Engineer: The target is a CBS domain-containing protein from an Elusimicrobiota bacterium.

Target sequence: MPQTAKVLMREVEAVPPDTTAAEAARRMKKSNIGSLFVGDPGKPAGIFTERDLARRVVAEGLDPEKTKVSAVMTRKLVTVESSEPLNKVFLCLARGNFRHLPISEKGRVVGIVSLSDLAKVLGEMAADEKYLSTFSDEVA

Starting minibinder: MLTRKELKAKLKKDEKRIKVLQKHIDEAKAQNPDDDKDVRKFLKALRNMVKAFQKSAKEIRKLLAQ

Analyst: Every structure and change in binding here is a prediction, not a measurement.

Engineer: What do L46->R and F53->W do in the binder's second helix?

Analyst: This mutant ranks far lower than the start. L46 rested on target F90, and F53 on target L132, S133 and S136. The mutant cannot be placed reliably, so its contacts are unknown, though burying a charge against F90 is plausibly costly.

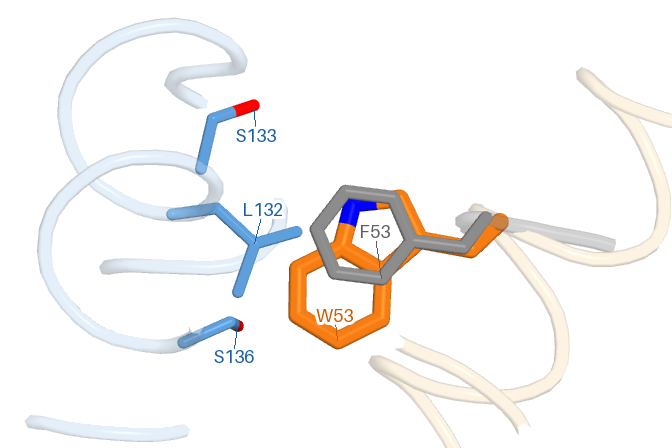
F53->W overlaid on the earlier pose, with the old side chain gray, the new one orange, and target L132, S133 and S136 blue. The close-ups each come from a single predicted structure, whose polar contacts are dashed; the text goes by what most predictions agree on, which may be fewer bonds.

Engineer: Back on the starting design, what about K41->S and N48->H in that helix?

Analyst: Predicted binding is about the same, so neither is kept. K41 grazed target S116 and A119, and serine grazes only A119. H48 reaches target A126 where asparagine had no steady partner, but the pair brings no net benefit.

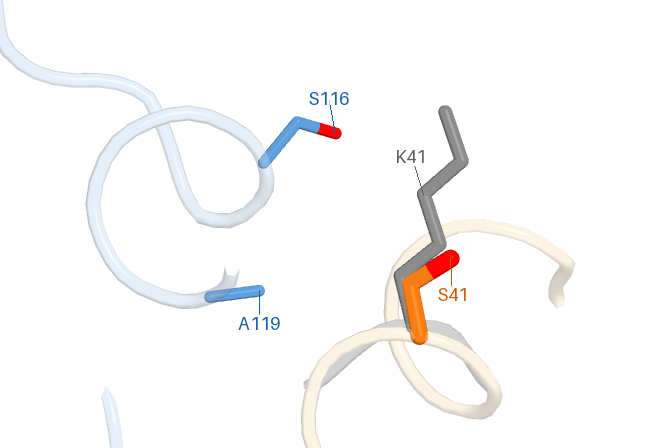
K41->S beside target S116 and A119.

Engineer: And F53->W alone?

Analyst: It ranks lower. Tryptophan still meets target L132, S133 and S136, and adds a hydrogen bond to S136. Those contacts don't explain the drop; perhaps the larger ring fits less comfortably.

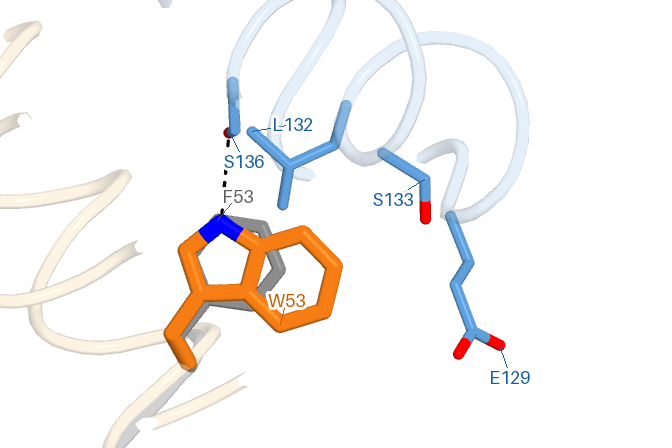
F53->W with target E129, L132, S133 and S136.

Engineer: How about E27->P in the first helix with N32->V in the loop?

Analyst: The predicted effect is strongly negative. E27's light touch on target R95 and N32's hydrogen bond to target R99 both vanish. Farther away, binder K10 and R17 lose their salt bridges to target E129 and D137. Proline may distort the helix, but either swap could be responsible.

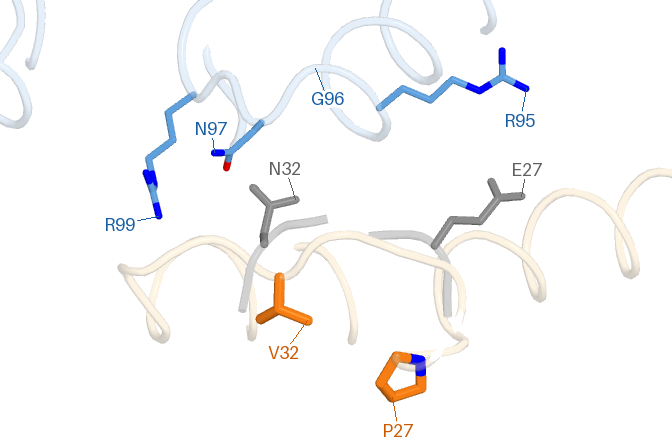
E27->P and N32->V near target R95, N97 and R99.

Engineer: What of Q31->W, at the first helix's end, with D36->R in the loop?

Analyst: Predicted binding is weaker. W31 lies against target N97 and makes a backbone hydrogen bond to it, where glutamine only skimmed. However, D36's salt bridge to target R99 gives way to a positive charge near target R51, R55 and R99. Repulsion probably outweighs any gain.

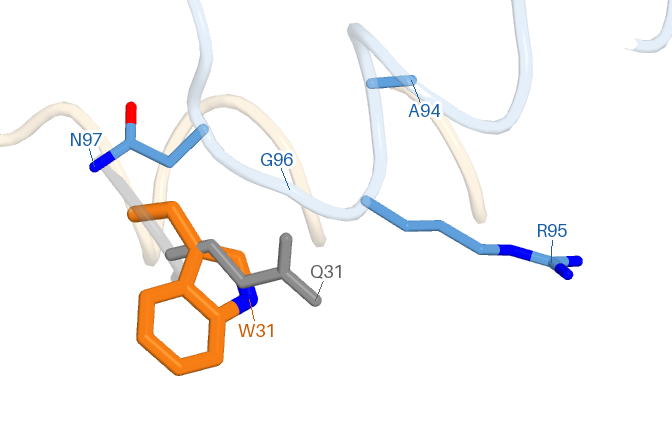
Q31->W beside target A94, R95, G96 and N97.

Engineer: Next, K19->A in the first helix and F53->H in the second?

Analyst: This mutant ranks higher and becomes the best design so far. Position 19 has no steady target contact either way. H53 stays against target L132 and S136, leaves S133, and hydrogen-bonds to S136. Tryptophan made that bond too, so a compact polar ring may be what suits this partly polar spot, though K19->A could also contribute.

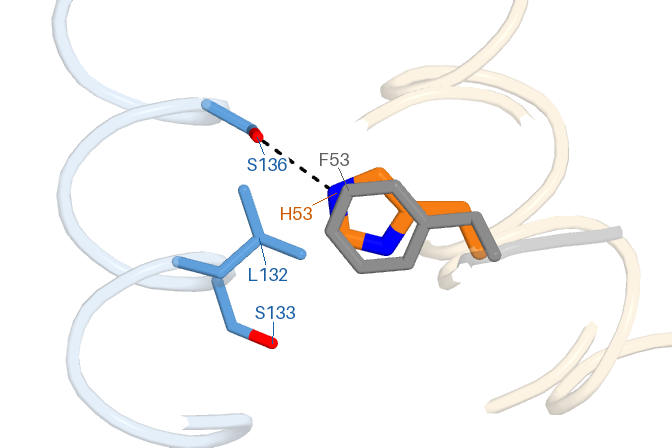
F53->H with target L132, S133 and S136.

Engineer: From there, what do V20->Y and H24->R do in the first helix?

Analyst: Predicted binding is much weaker. V20 sat against target V139 and A140; tyrosine trades A140 for F90. R24 keeps histidine's contact with target F90 and adds L91, but loses the hydrogen bond to V139's backbone and approaches positive R95. Crowding and repulsion are both plausible causes.

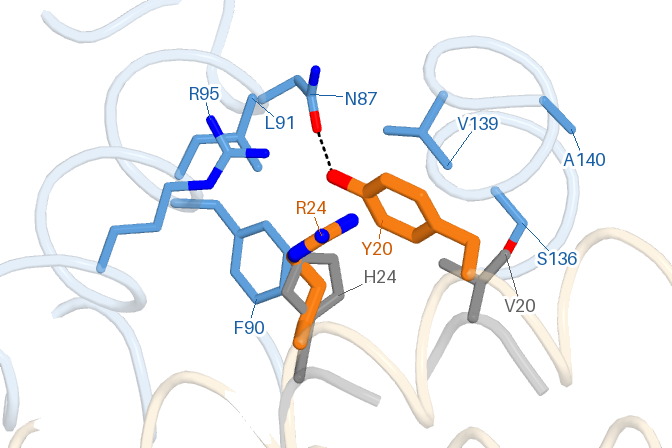
V20->Y and H24->R among target F90, L91, R95, V139 and A140.

Engineer: And A45->F with M49->K, in the second helix?

Analyst: The mutant ranks far lower, with no dependable placement on the target. A45 nestled against target A119 and L122, and M49 against target L122, L132 and F135. A bulky ring may not fit the first site, and lysine would bring charge into the greasy second one.

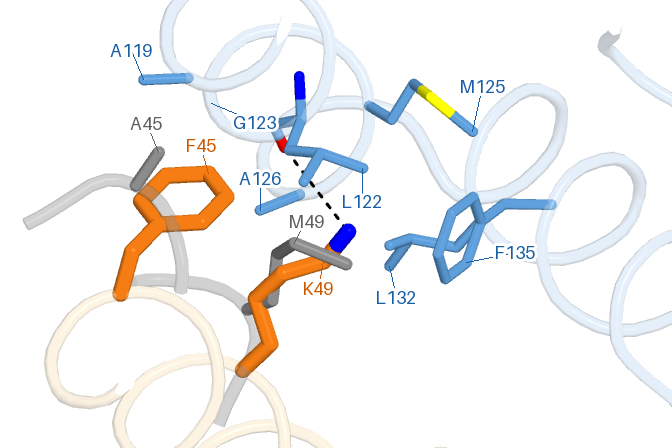
A45->F and M49->K with target A119, L122, L132 and F135.

Engineer: What happens with D34->N in the loop and F42->V in the second helix?

Analyst: There is a large negative predicted effect. Neutral N34 loses aspartate's salt bridge to target R55. F42 spanned target F90, L115, L118 and L122, whereas valine reaches only L115 and A119. That probably leaves a hydrophobic pocket underfilled, though the two losses can't be separated.

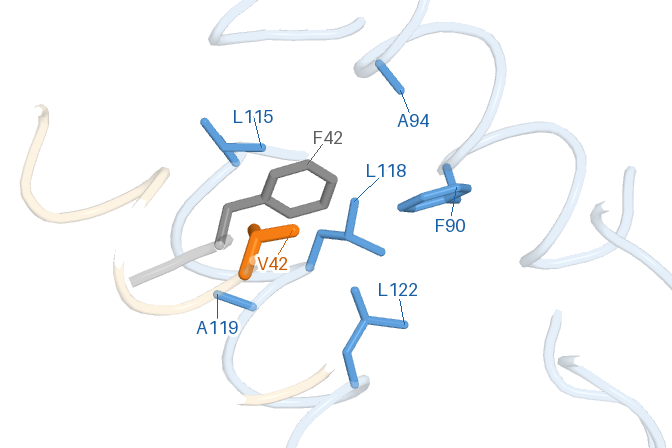
F42->V among target F90, L115, L118, A119 and L122.

Engineer: How do D14->Y and Q31->R fare in the first helix?

Analyst: Predicted binding is stronger, and both join the best design so far. D14 had no steady partner, while tyrosine leans on target E129 and hydrogen-bonds to it. Q31 only brushed the target; arginine hydrogen-bonds to its A94 backbone and lies along R95 and N97. Longer reach may help at either site.

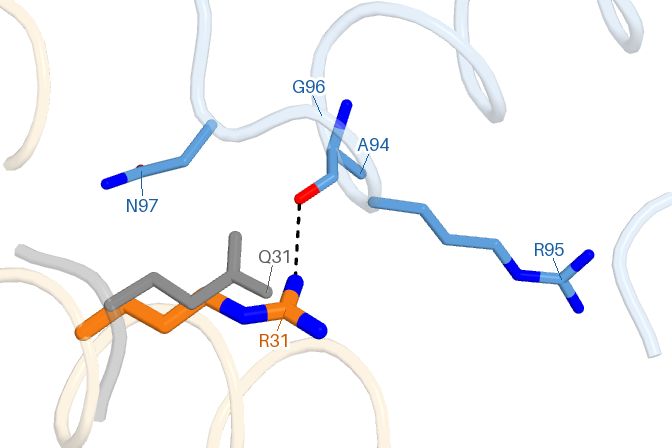
Q31->R beside target A94, R95, G96 and N97.

Engineer: Then R17->F in the first helix with F42->A in the second?

Analyst: This one ranks far lower, and its bound arrangement is uncertain. Phenylalanine cannot reproduce R17's hydrogen bond to target S133 or salt bridge to D137. Alanine is probably too small to replace F42 against target F90, L115 and L122.

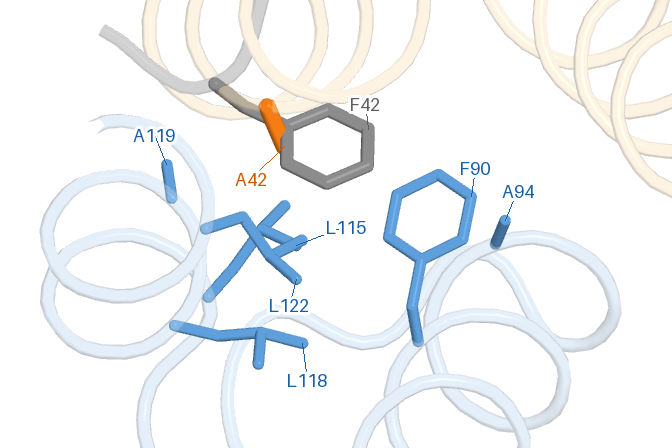
F42->A among target F90, L115 and L122.

Engineer: What about reverting with Y14->D while making M49->K?

Analyst: Predicted binding is much weaker, again without a trustworthy structure. The swaps remove the tyrosine bonded to target E129 and the methionine against target L122, L132 and F135. Both mutants carrying K49 fare badly, suggesting this patch dislikes charge, though neither isolates that swap.

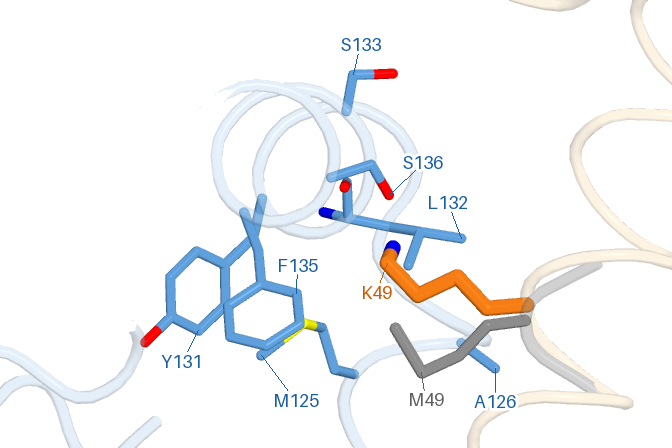
M49->K overlaid on the earlier pose, near target M125, L132 and F135.

Engineer: And D35->P by itself, in the loop?

Analyst: The predicted effect is positive, making this the best design so far. Neither residue steadily touches the target, so contacts don't explain it. Proline may stiffen the loop in a useful shape.

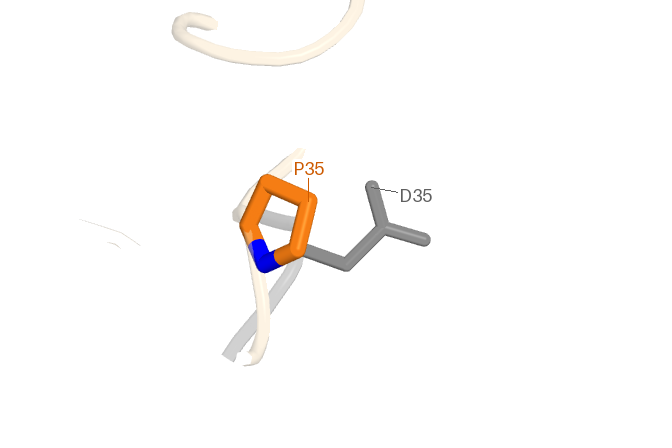
D35->P, with no target residue close enough to draw.

Engineer: What does R17->K do in the first helix?

Analyst: It ranks about level, so arginine stays. Lysine preserves the hydrogen bond to target S133, the packing against S133 and S136, and the salt bridge to D137. Either long, positive side chain seems to serve.

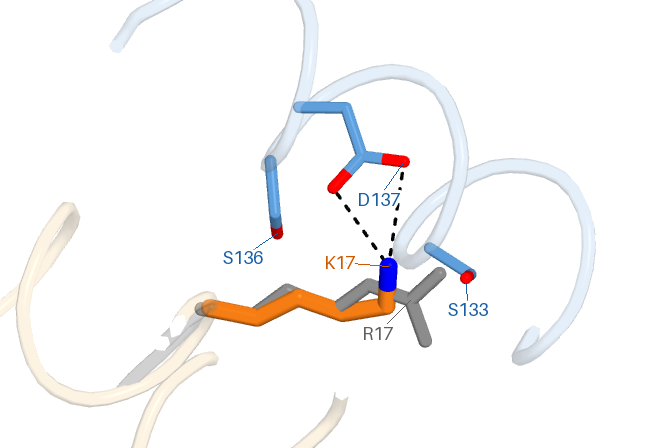
R17->K with target S133, S136 and D137.

Engineer: How about V20->I in the first helix and D38->G in the second?

Analyst: The predicted effect is roughly neutral, and neither is carried forward. Isoleucine covers target V139 and A140 as valine did. Glycine gives up the hydrogen bond to target S116, so that bond may matter little, or its loss may be offset.

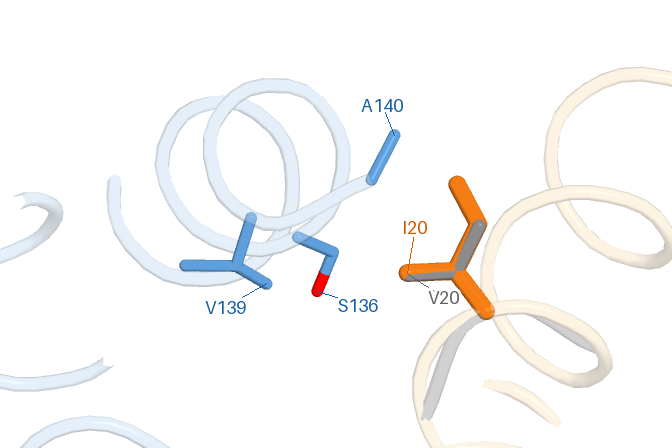
V20->I beside target S136, V139 and A140.

Engineer: And M49->F alone, in the second helix?

Analyst: Predicted binding is weaker. The ring retains target L122, L132 and F135 and adds M125 and A126, so lost contacts aren't the explanation. Flexible methionine may follow this surface better than a rigid ring.

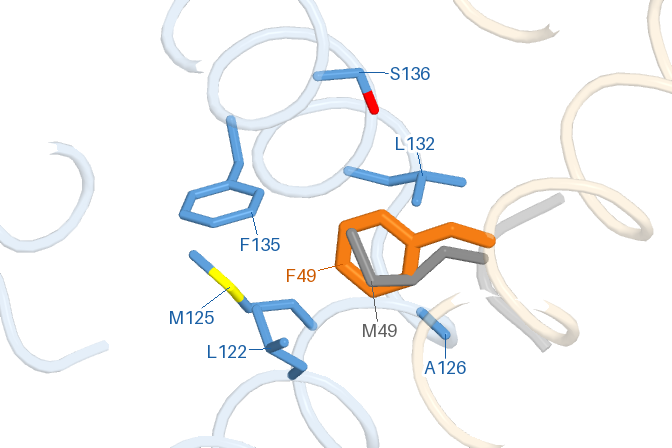
M49->F among target L122, M125, A126, L132 and F135.

Engineer: What about L21->Y in the first helix with L46->M in the second?

Analyst: The mutant ranks far lower. L21 grazed target S136 and V139; tyrosine presses on both and hydrogen-bonds to S136. M46 meets target F90 as leucine did. But binder V20, M49 and H53 lose their packing against target V139, L122 and S136 respectively, suggesting that added bulk unsettles the neighbors.

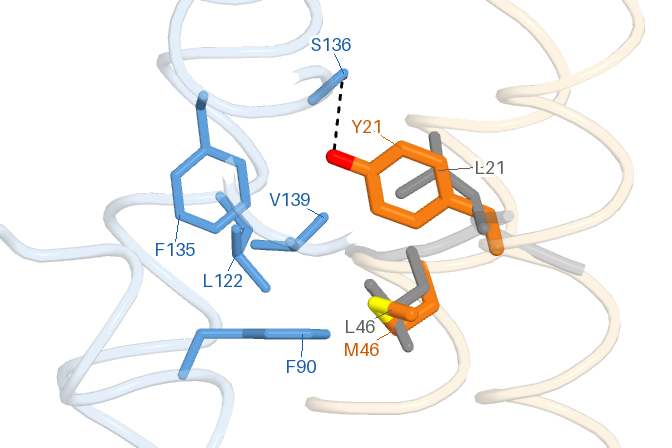
L21->Y and L46->M near target F90, S136 and V139.

Engineer: And Y14->R with R17->M, in the first helix?

Analyst: The predicted effect is negative. R14 replaces tyrosine's hydrogen bond to target E129 with a salt bridge, and also reaches L132 and S133. M17 shifts to target F135 and V139, abandoning arginine's bonds to S133 and D137, while binder H53 loses target S136. The new contacts apparently don't repay those losses.

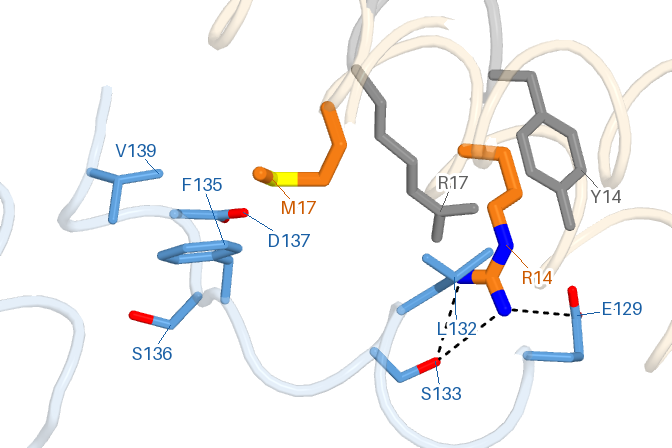
Y14->R and R17->M with target E129, S133, F135, D137 and V139.

Engineer: Which design is best overall?

Analyst: The one carrying D14->Y, K19->A, Q31->R, D35->P and F53->H. It ranks far higher than the start, with a confidently predicted interface.

Final sequence: MLTRKELKAKLKKYEKRIAVLQKHIDEAKARNPDPDKDVRKFLKALRNMVKAHQKSAKEIRKLLAQ

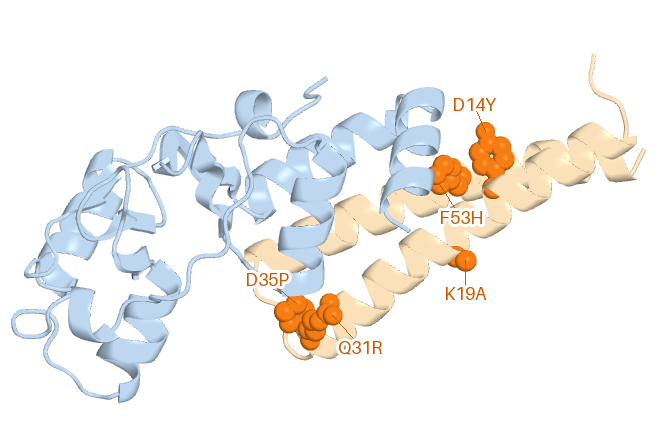
The final complex, with the target pale blue, the binder pale orange, and side chains changed from the start as orange spheres.

Engineer: What does this target want from a binder?

Analyst: The predictions favor a hydrophobic core on the binder's second helix: aromatic F42, small A45, aliphatic L46 and flexible M49, together covering target F90, L115, L122, L132 and F135. On the first helix, valine or isoleucine at 20 suits target V139 and A140, while H24 meets target F90 and V139's backbone.

Around that core, they favor polar partners: arginine or lysine at 17 for target S133 and D137, and N32 and acidic D36 for target R99. Binder Y14, R31 and H53 hydrogen-bond to target E129, A94 and S136 respectively, though each arrived alongside another swap. Proline at 35 helps without steady contact.

They disfavor tryptophan at 53 and phenylalanine at 49. Judging from paired swaps, they also argue against charge in the core, shrinking F42, bulky rings at 20, 21 or 45, proline within the first helix, and positive side chains at 24 or 36, which face the target's arginines.